The target is uL30, a protein of the large subunit of the bacterial ribosome. The binder is a nanobody of 117 residues.

Target sequence: MNGHLVKEAKAPLYKVKHAKGDKPYQLSDKKIKVTLVKSTIGCLKVQQRTVEALGLKKIRSFKILNDNDAVRGMIFRVKHLVTVEELK

Starting nanobody: QVQLVESGGGLVQAGDSLRLSCAASGRTSEIYIMGWFRQAPGKERERVASISSRSGRTDYADSVKGRFTISRDNAKRTLYLQMNTLKPEDTAVYYCAASAGPFTMYWGQGTQVTVSS

Modelled complex:
């Protein structure tokens, strides 16, 4: 069984403008808090699976996750269902 | 599980060079990025350099550009940080780190680098 859930993307979730060649891909020790604020009922199946992969089970539940490209890509896919708080 | 073990730290004088090594062992096939962080006393930990396993692209903090070089030896599963023209402000504990997935980040125990005037 292969991991076909989500392709890794080089671009982060936010529209981050980089000068040519710098910081195109970063390792971060930062955390983000992701909170599910809307029901997944009636959403596309891929959106429901993305919320599940983030570990969010109920409205108002949250997870503190590593701030990396993979996590930000998942959040982007469900940005209408979640809120994000950057932590130090 | 992945284990990361740093080596190569020590006490040096300003202007000297030092090379840090980070040996990775265990289930390393899922690591997609590795790098170095450092933390000086009383300061927040900061990223120093990183290298992508997939593309080989590197990235450096502005404070070390041109002085430090990150590299990997794929055969030995070892990450290096070559630190040239060391300055007292480079004094810190240096940590090797690796990310193997959206939720998984591994850390070494750190190696002390002290640069005296």
């Amino acid at each position: 069984m292969n991991g076909h859930l989500v392709k890794e993307a080089k671009a982060p979730l936010y529209k981050v403008k980089h000068a040519k060649g710098d910081k195109p891909y970063q390792l971060s020790d930062k955390k983000i808090k992701v909170t599910l604020v809307k029901s997944t009922i009636g959403c596309l199946k891929v959106q429901q699976r993305t919320v599940e992969a983030l570990g969010l089970k109920k409205i108002r539940s949250f997870k503190i996750l590593n701030d990396n490209d993979a996590v930000r890509g998942m959040i982007f896919r469900v940005k209408h269902l979640v809120t994000v708080e950057e932590l130090k | 599980q992945v284990q990361l073990v740093e080596s190569g730290g020590g006490l040096v004088q300003a202007g000297d060079s030092l090379r840090l090594s980070c040996a990775a062992s265990g289930r390393t096939s899922e690591i997609y990025i590795m790098g170095w962080f450092r933390q000086a006393p009383g300061k927040e930990r900061e990223r120093v350099a990183s290298i992508s396993s997939r593309s080989g692209r590197t990235d450096y903090a502005d404070s070390v550009k041109g002085r430090f070089t990150i590299s990997r030896d794929n055969a030995k599963r070892t990450l290096y940080l070559q630190m040239n023209t060391l300055k007292p402000e480079d004094t810190a504990v240096y940590y090797c780190a690796a990310s193997a997935g959206p939720f998984t980040m591994y850390w070494g125990q750190g190696t002390q680098v002290t640069v005296s005037s």

The site on the target centres on a loop running from D22 to K30, which mixes charged and polar side chains with the aromatic Y25 and the aliphatic L27. It also takes in strand residues L65 and N66, loop residue N68, and helical residues A70, V71 and M74. Residues are numbered sequentially along each chain, without an antibody numbering scheme.

All structures and binding changes here are computed predictions, not experimental observations. Each round makes swaps in the parent sequence, the best nanobody up to that point.

## Round 1: S52Y

The S52Y change seems to help predicted binding. The starting nanobody has no reliable modelled position on the target, whereas the variant settles with Y52, in CDR2, against target D22. A tyrosine ring offers much more surface than serine, which may help anchor the loop. S52Y is carried forward.

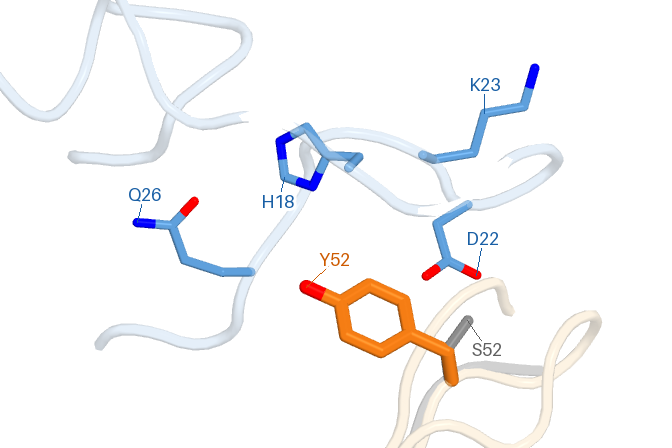
S52Y, with the old binder overlaid on the new pose, showing the old side chain in gray, the new in orange and target H18, D22, K23 and Q26 in blue. Only one of the repeated predictions is pictured each time, with dashes for its possible hydrogen bonds; the discussion ignores those that don't recur across predictions.

## Round 2: I33Y

I33Y in the binder likely makes a far poorer binder than the parent sequence. In CDR1, I33 rests against target Q26 and L27; with tyrosine there, the model finds no dependable placement. The compact, branched isoleucine probably fits a space that cannot take a long ring. I33 stays.

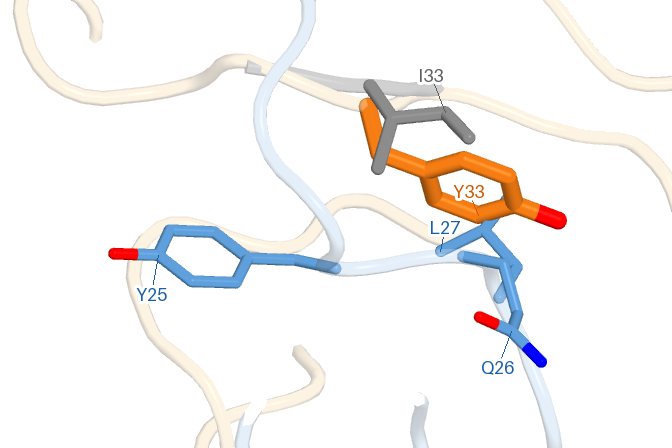
I33Y overlaid on the parent pose, with target Y25, Q26 and L27.

## Round 3: G35N

The modelled interaction of the G35N variant loses much strength against the parent sequence. G35, in CDR1, only grazes target L27, yet asparagine leaves the pose uncertain. Glycine has no side chain, and the room it leaves may be what lets the leucine approach. The swap is dropped.

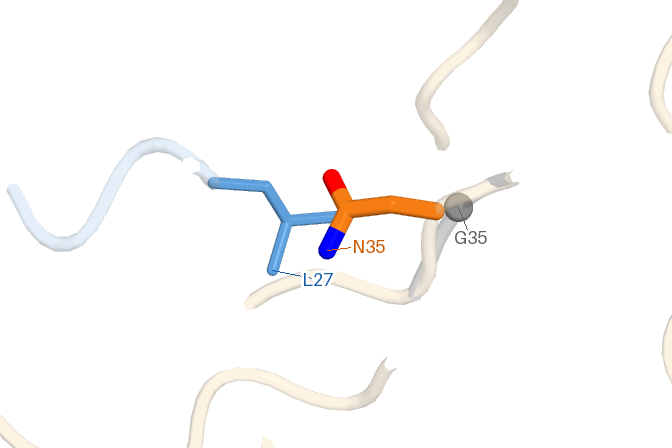
G35N overlaid on the parent pose, with target L27.

## Round 4: S55D/T104Y

The S55D/T104Y change seems to hurt predicted binding. In CDR2, S55 hydrogen-bonds to target D22, while D55 finds no lasting partner, plausibly because the acids repel. Position 104, in CDR3, just brushes target N66 with either side chain. Binder Y52 also shifts from target D22 to K23, and binder R57 comes near that like-charged lysine. Neither swap is tested alone, and neither is kept.

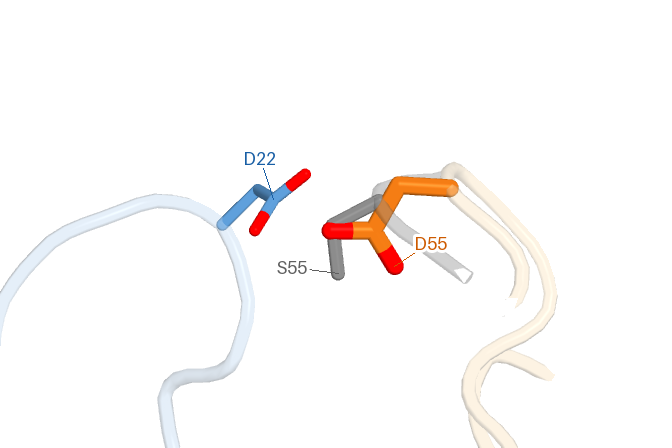
S55D with target D22.

## Round 5: P102V

P102V in the binder is predicted to give a poorer binder than the parent sequence. In CDR3, P102 lies against target Y25 and makes a backbone hydrogen bond to target N68. Valine keeps that bond but trades Y25 for target A70. Proline's fit against the aromatic ring, or its stiffening of the loop, may be worth more than the new contact. P102 stays.

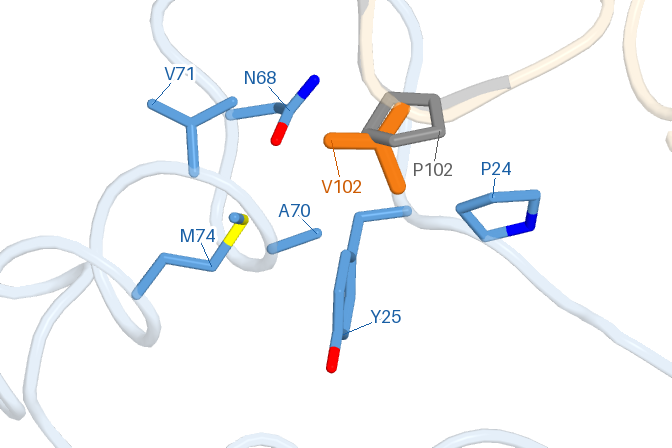
P102V with target P24, Y25, N68, A70, V71 and M74.

## Round 6: P102Y

The P102Y variant's predicted interaction loses strength against the parent sequence. Proline's contacts with target Y25 and N68 give way to a complex that cannot be modelled with confidence. Both a small and a large replacement have now fallen short, suggesting that proline's particular shape matters. It is retained.

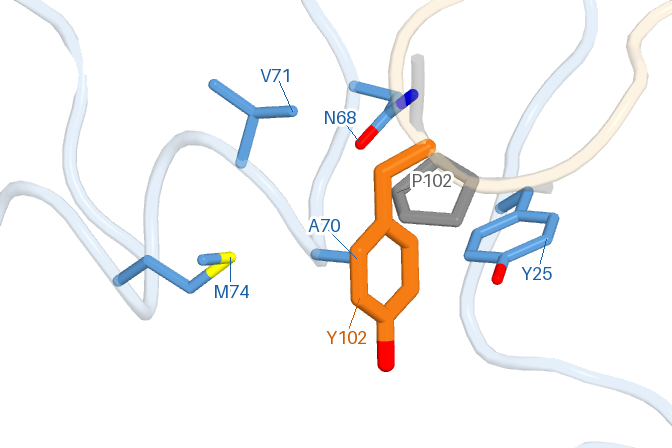
P102Y with target Y25, N68, A70, V71 and M74.

## Round 7: S50K

The S50K change seems to hurt binding in the model. S50, in CDR2, lightly touches target L27, and lysine skims both Q26 and L27. These contacts do not explain the loss, though an unpaired charge beside a leucine could be costly. The parent is unchanged.

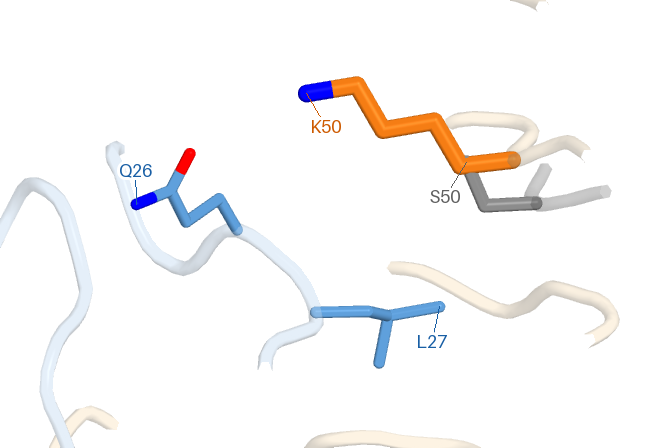
S50K with target Q26 and L27.

## Round 8: G101W

G101W in the binder is expected to bind far more poorly than the parent sequence. G101, in CDR3, sits at the edge of target Y25, and tryptophan leaves no trustworthy pose. The largest side chain may not fit here, or the loop may need a backbone bend that glycine allows. G101 stays.

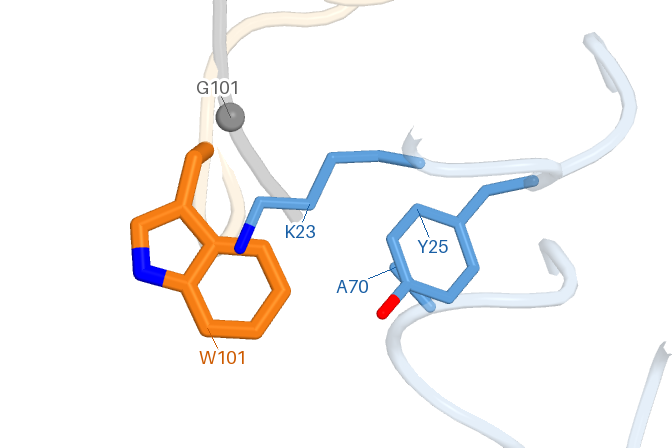
G101W with target K23, Y25 and A70.

## Round 9: S99P

The computed interaction of the S99P variant loses a great deal of strength against the parent sequence. S99, in CDR3, makes light contact with target Y25 and L27; the proline variant has no settled position. Proline removes the hydroxyl and backbone NH and restricts the chain, any of which could disturb the loop. It is discarded.

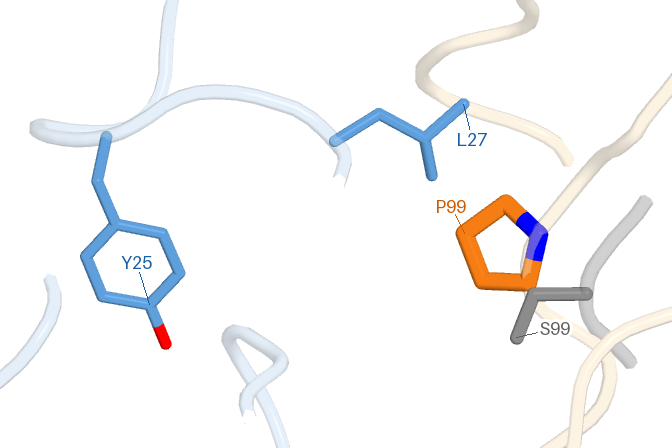
S99P with target Y25 and L27.

## Round 10: M105Q

The M105Q change seems to help predicted binding. M105, in CDR3, lies against target L27. Glutamine keeps this contact and adds a hydrogen bond to the backbone of target S28, a likely benefit of placing an amide on a side chain of similar length. Binder A97 also meets L27, although binder I33 leaves target Q26 and binder R45 loses its salt bridge to target D29. M105Q joins the parent sequence.

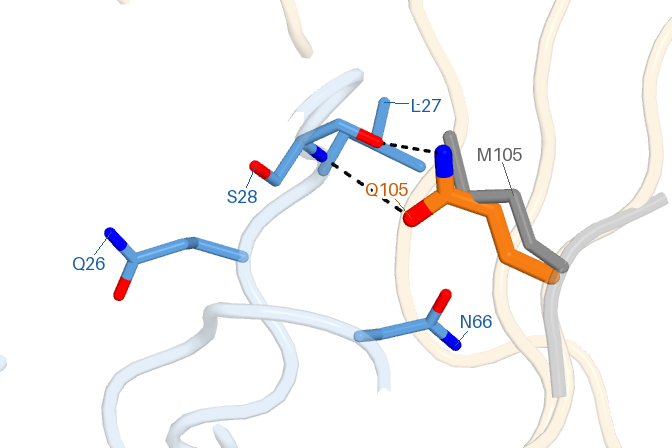
M105Q with target Q26, L27, S28 and N66.

## Round 11: M34L/R57D

M34L/R57D in the binder likely makes a poorer binder than the parent sequence. Position 34, in CDR1, grazes target L27 as either methionine or leucine. In CDR2, R57 forms a salt bridge with target D22, while D57 has no persistent contact. That is the visible loss, but an effect of M34L on the nanobody's own packing cannot be excluded. Both are set aside.

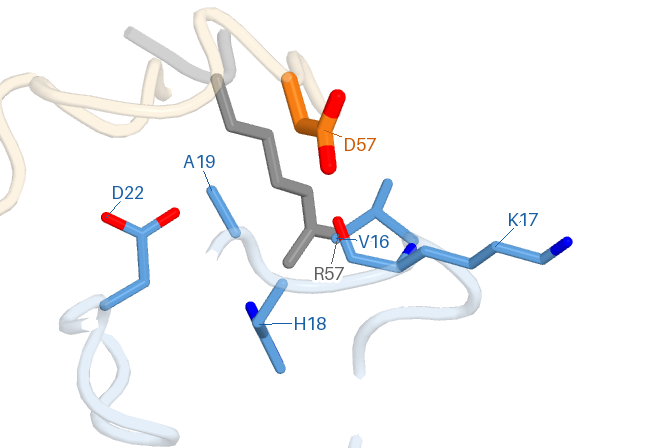
R57D with target V16, K17, H18, A19 and D22.

## Round 12: Y32I/Q105M

The predicted interaction of the Y32I/Q105M variant loses strength against the parent sequence. In CDR1, isoleucine preserves Y32's contacts with target K23 and Y25. Methionine at 105 still meets target L27 but cannot make the hydrogen bond to target S28, and binder A97 leaves L27. New contacts by binder Y52 and R57 do not offset the changes. The result agrees with round 10, though Y32I may contribute, and neither swap is kept.

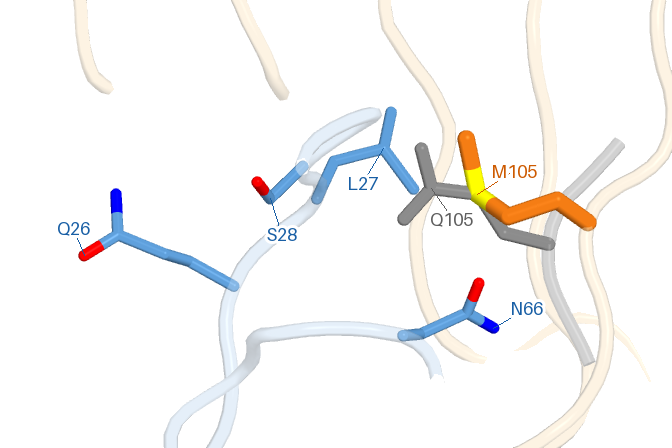
Q105M with target Q26, L27, S28 and N66.

## Round 13: Y52N/Q105Y

The Y52N/Q105Y change seems to hurt predicted binding severely. The parent holds Y52 against target D22 and Q105 against target L27 and S28, whereas the variant cannot be placed reliably. Both positions that brought earlier gains are altered, so the loss cannot be assigned to either. The parent stands.

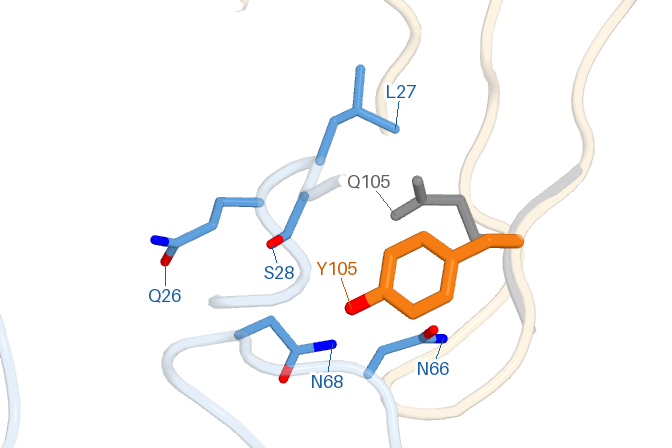
Q105Y overlaid on the parent pose, with target Q26, L27, S28, N66 and N68.

## Round 14: Y32Q

Y32Q in the binder is likely on par with the parent sequence. Y32 rests against target K23 and Y25, while glutamine keeps only the K23 contact. The aromatic ring therefore appears dispensable. With no predicted gain, the swap is not adopted in this round.

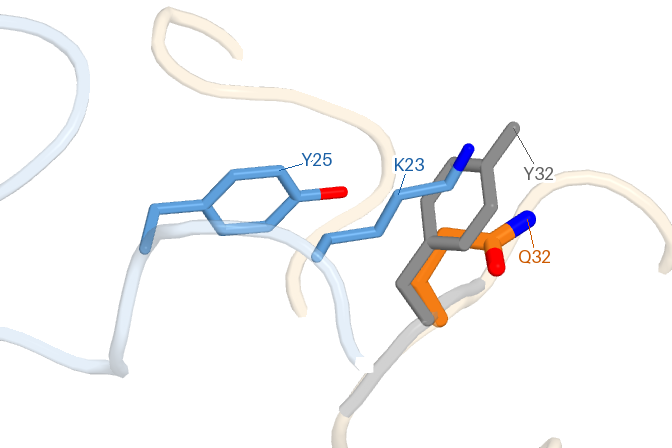
Y32Q with target K23 and Y25.

## Round 15: Y32Q/A100V

The modelled interaction of the Y32Q/A100V variant gains strength over the parent sequence. Q32 now reaches both target K23 and Y25, as tyrosine does. In CDR3, A100 has no regular contact, while valine brushes Y25. Binder I33 gains contact with Y25, binder S99 with target L27, and binder F103 makes a backbone hydrogen bond to target N66.

Since Y32Q alone is neutral, the gain points to A100V, at least alongside Q32. The branched valine may steady CDR3 and seat its neighbours better. Both swaps are carried forward.

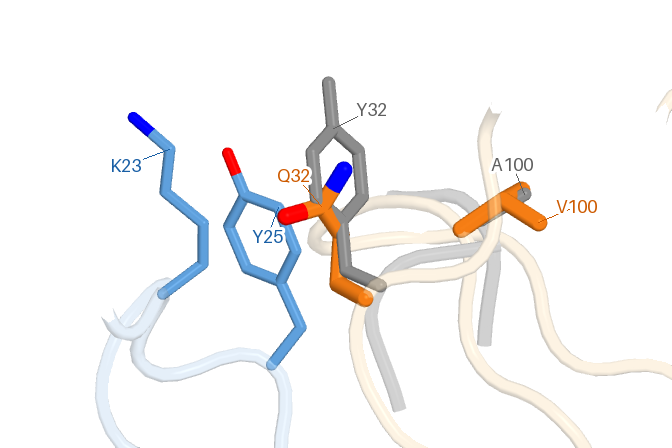
Y32Q/A100V with target K23 and Y25.

## Round 16: G35P

The G35P change seems to hurt predicted binding badly. Proline makes fuller contact with target L27 than glycine does, and binder W107 reaches target S28. However, binder F37 loses target D29, and binder S99 loses its hydrogen bond to the backbone of target Y25. As with asparagine, filling this space probably displaces the target loop. G35 stays.

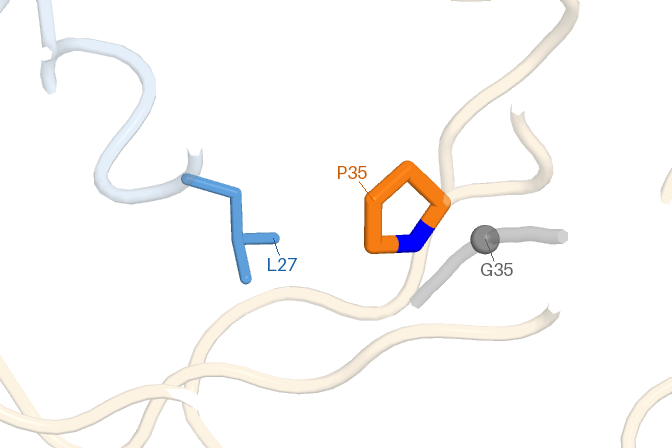
G35P with target L27.

## Round 17: S99W

S99W in the binder likely makes a much poorer binder than the parent sequence. S99 now nestles against target Y25 and L27 and hydrogen-bonds to the Y25 backbone; tryptophan leaves the pose unresolved. Together with S99P, this suggests a need for a small residue able to hydrogen-bond. Serine is retained.

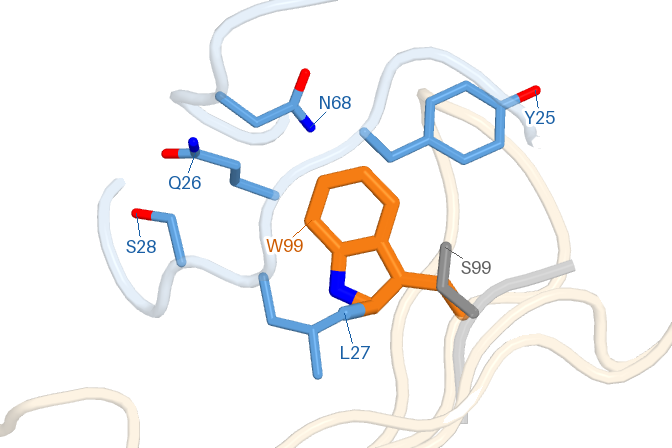
S99W with target Y25, Q26, L27, S28 and N68.

## Round 18: R57D

The predicted interaction of the R57D variant gains strength over the parent sequence. The salt bridge from R57 to target D22 disappears, and D57 lies against target K23, where a negative charge may be welcome. Binder Y52 moves from D22 to K23, binder Q32 exchanges its packing contacts for a hydrogen bond to target Y25, and binder I33 regains target Q26.

In round 11, D57 finds no partner, but that variant carries M34L and lacks Y32Q/A100V. The value of this swap thus appears to depend on its background. R57D is kept.

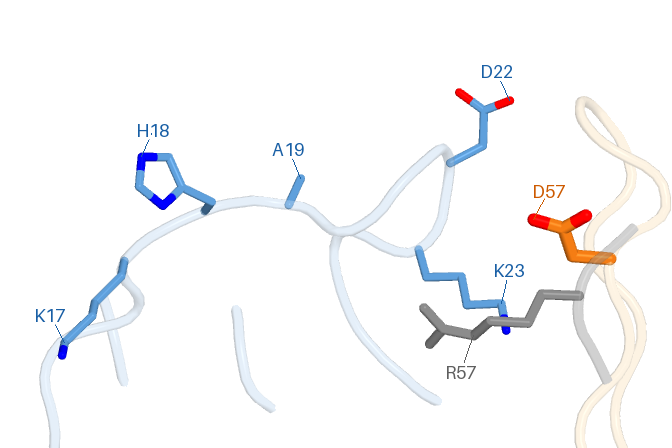
R57D with target K17, H18, A19, D22 and K23.

## Round 19: G35L/Q105S

The G35L/Q105S change seems to hurt predicted binding greatly. In the parent, G35 and Q105 both adjoin target L27, and Q105 bonds to the backbone of target S28; the variant has no credible pose. Leucine may crowd L27, while serine may be too short to replace glutamine. Their effects cannot be separated, and both are dropped.

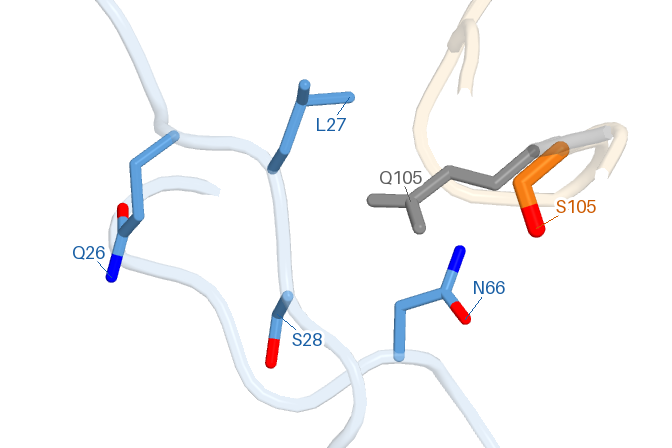
Q105S overlaid on the parent pose, with target Q26, L27, S28 and N66.

## What the target asks of a binder

The best design is the round 18 variant, Y32Q/S52Y/R57D/A100V/M105Q relative to the start. It is predicted to bind far better than the starting nanobody, with a confidently modelled interface.

Final nanobody: QVQLVESGGGLVQAGDSLRLSCAASGRTSEIQIMGWFRQAPGKERERVASIYSRSGDTDYADSVKGRFTISRDNAKRTLYLQMNTLKPEDTAVYYCAASVGPFTQYWGQGTQVTVSS

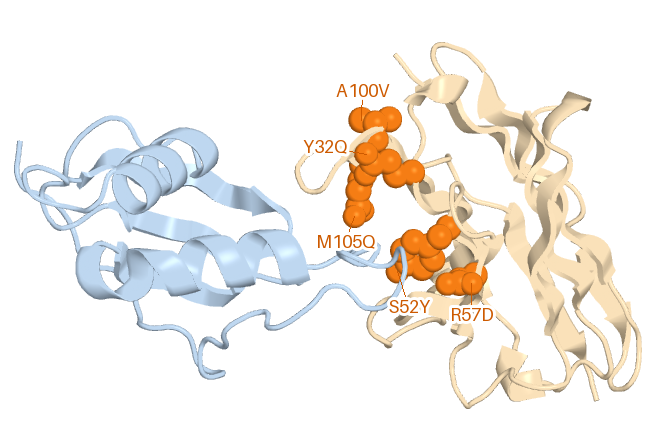
The final complex, with the target in pale blue, the binder in pale orange and the side chains that differ from the start as orange spheres.

The predictions favor a close fit around target Y25 and L27. Binder I33 spans both, while Q32, S99 and the backbones of Y52 and G101 hydrogen-bond to Y25, and P102 lies against it. Valine is favored at 100, and position 32 accepts glutamine as readily as tyrosine. At 105, the preferred side chain is glutamine, long enough to meet L27 and polar enough to bond to the target S28 backbone.

At target D22 and K23, the model favors tyrosine at binder position 52 and complementary charges: binder R54 pairs with D22, binder D59 pairs with K23, and D57 suits K23 in the final background. Elsewhere, binder F103 covers the hydrophobic target residues L65, V71 and M74. Framework residues F37, R45 and W107 meet target D29, and E44 pairs with target K88. Of these supporting residues, R54, D59, F103 and the framework positions are never varied, so their roles rest on the modelled structure alone.

The predictions disfavor replacing binder G35 or P102, putting large rings at 33, 99 or 101, and introducing proline at 99 or lysine at 50. A light contact need not mean spare room: on this target, several of the largest predicted losses come from enlarging small residues beside Y25 and L27.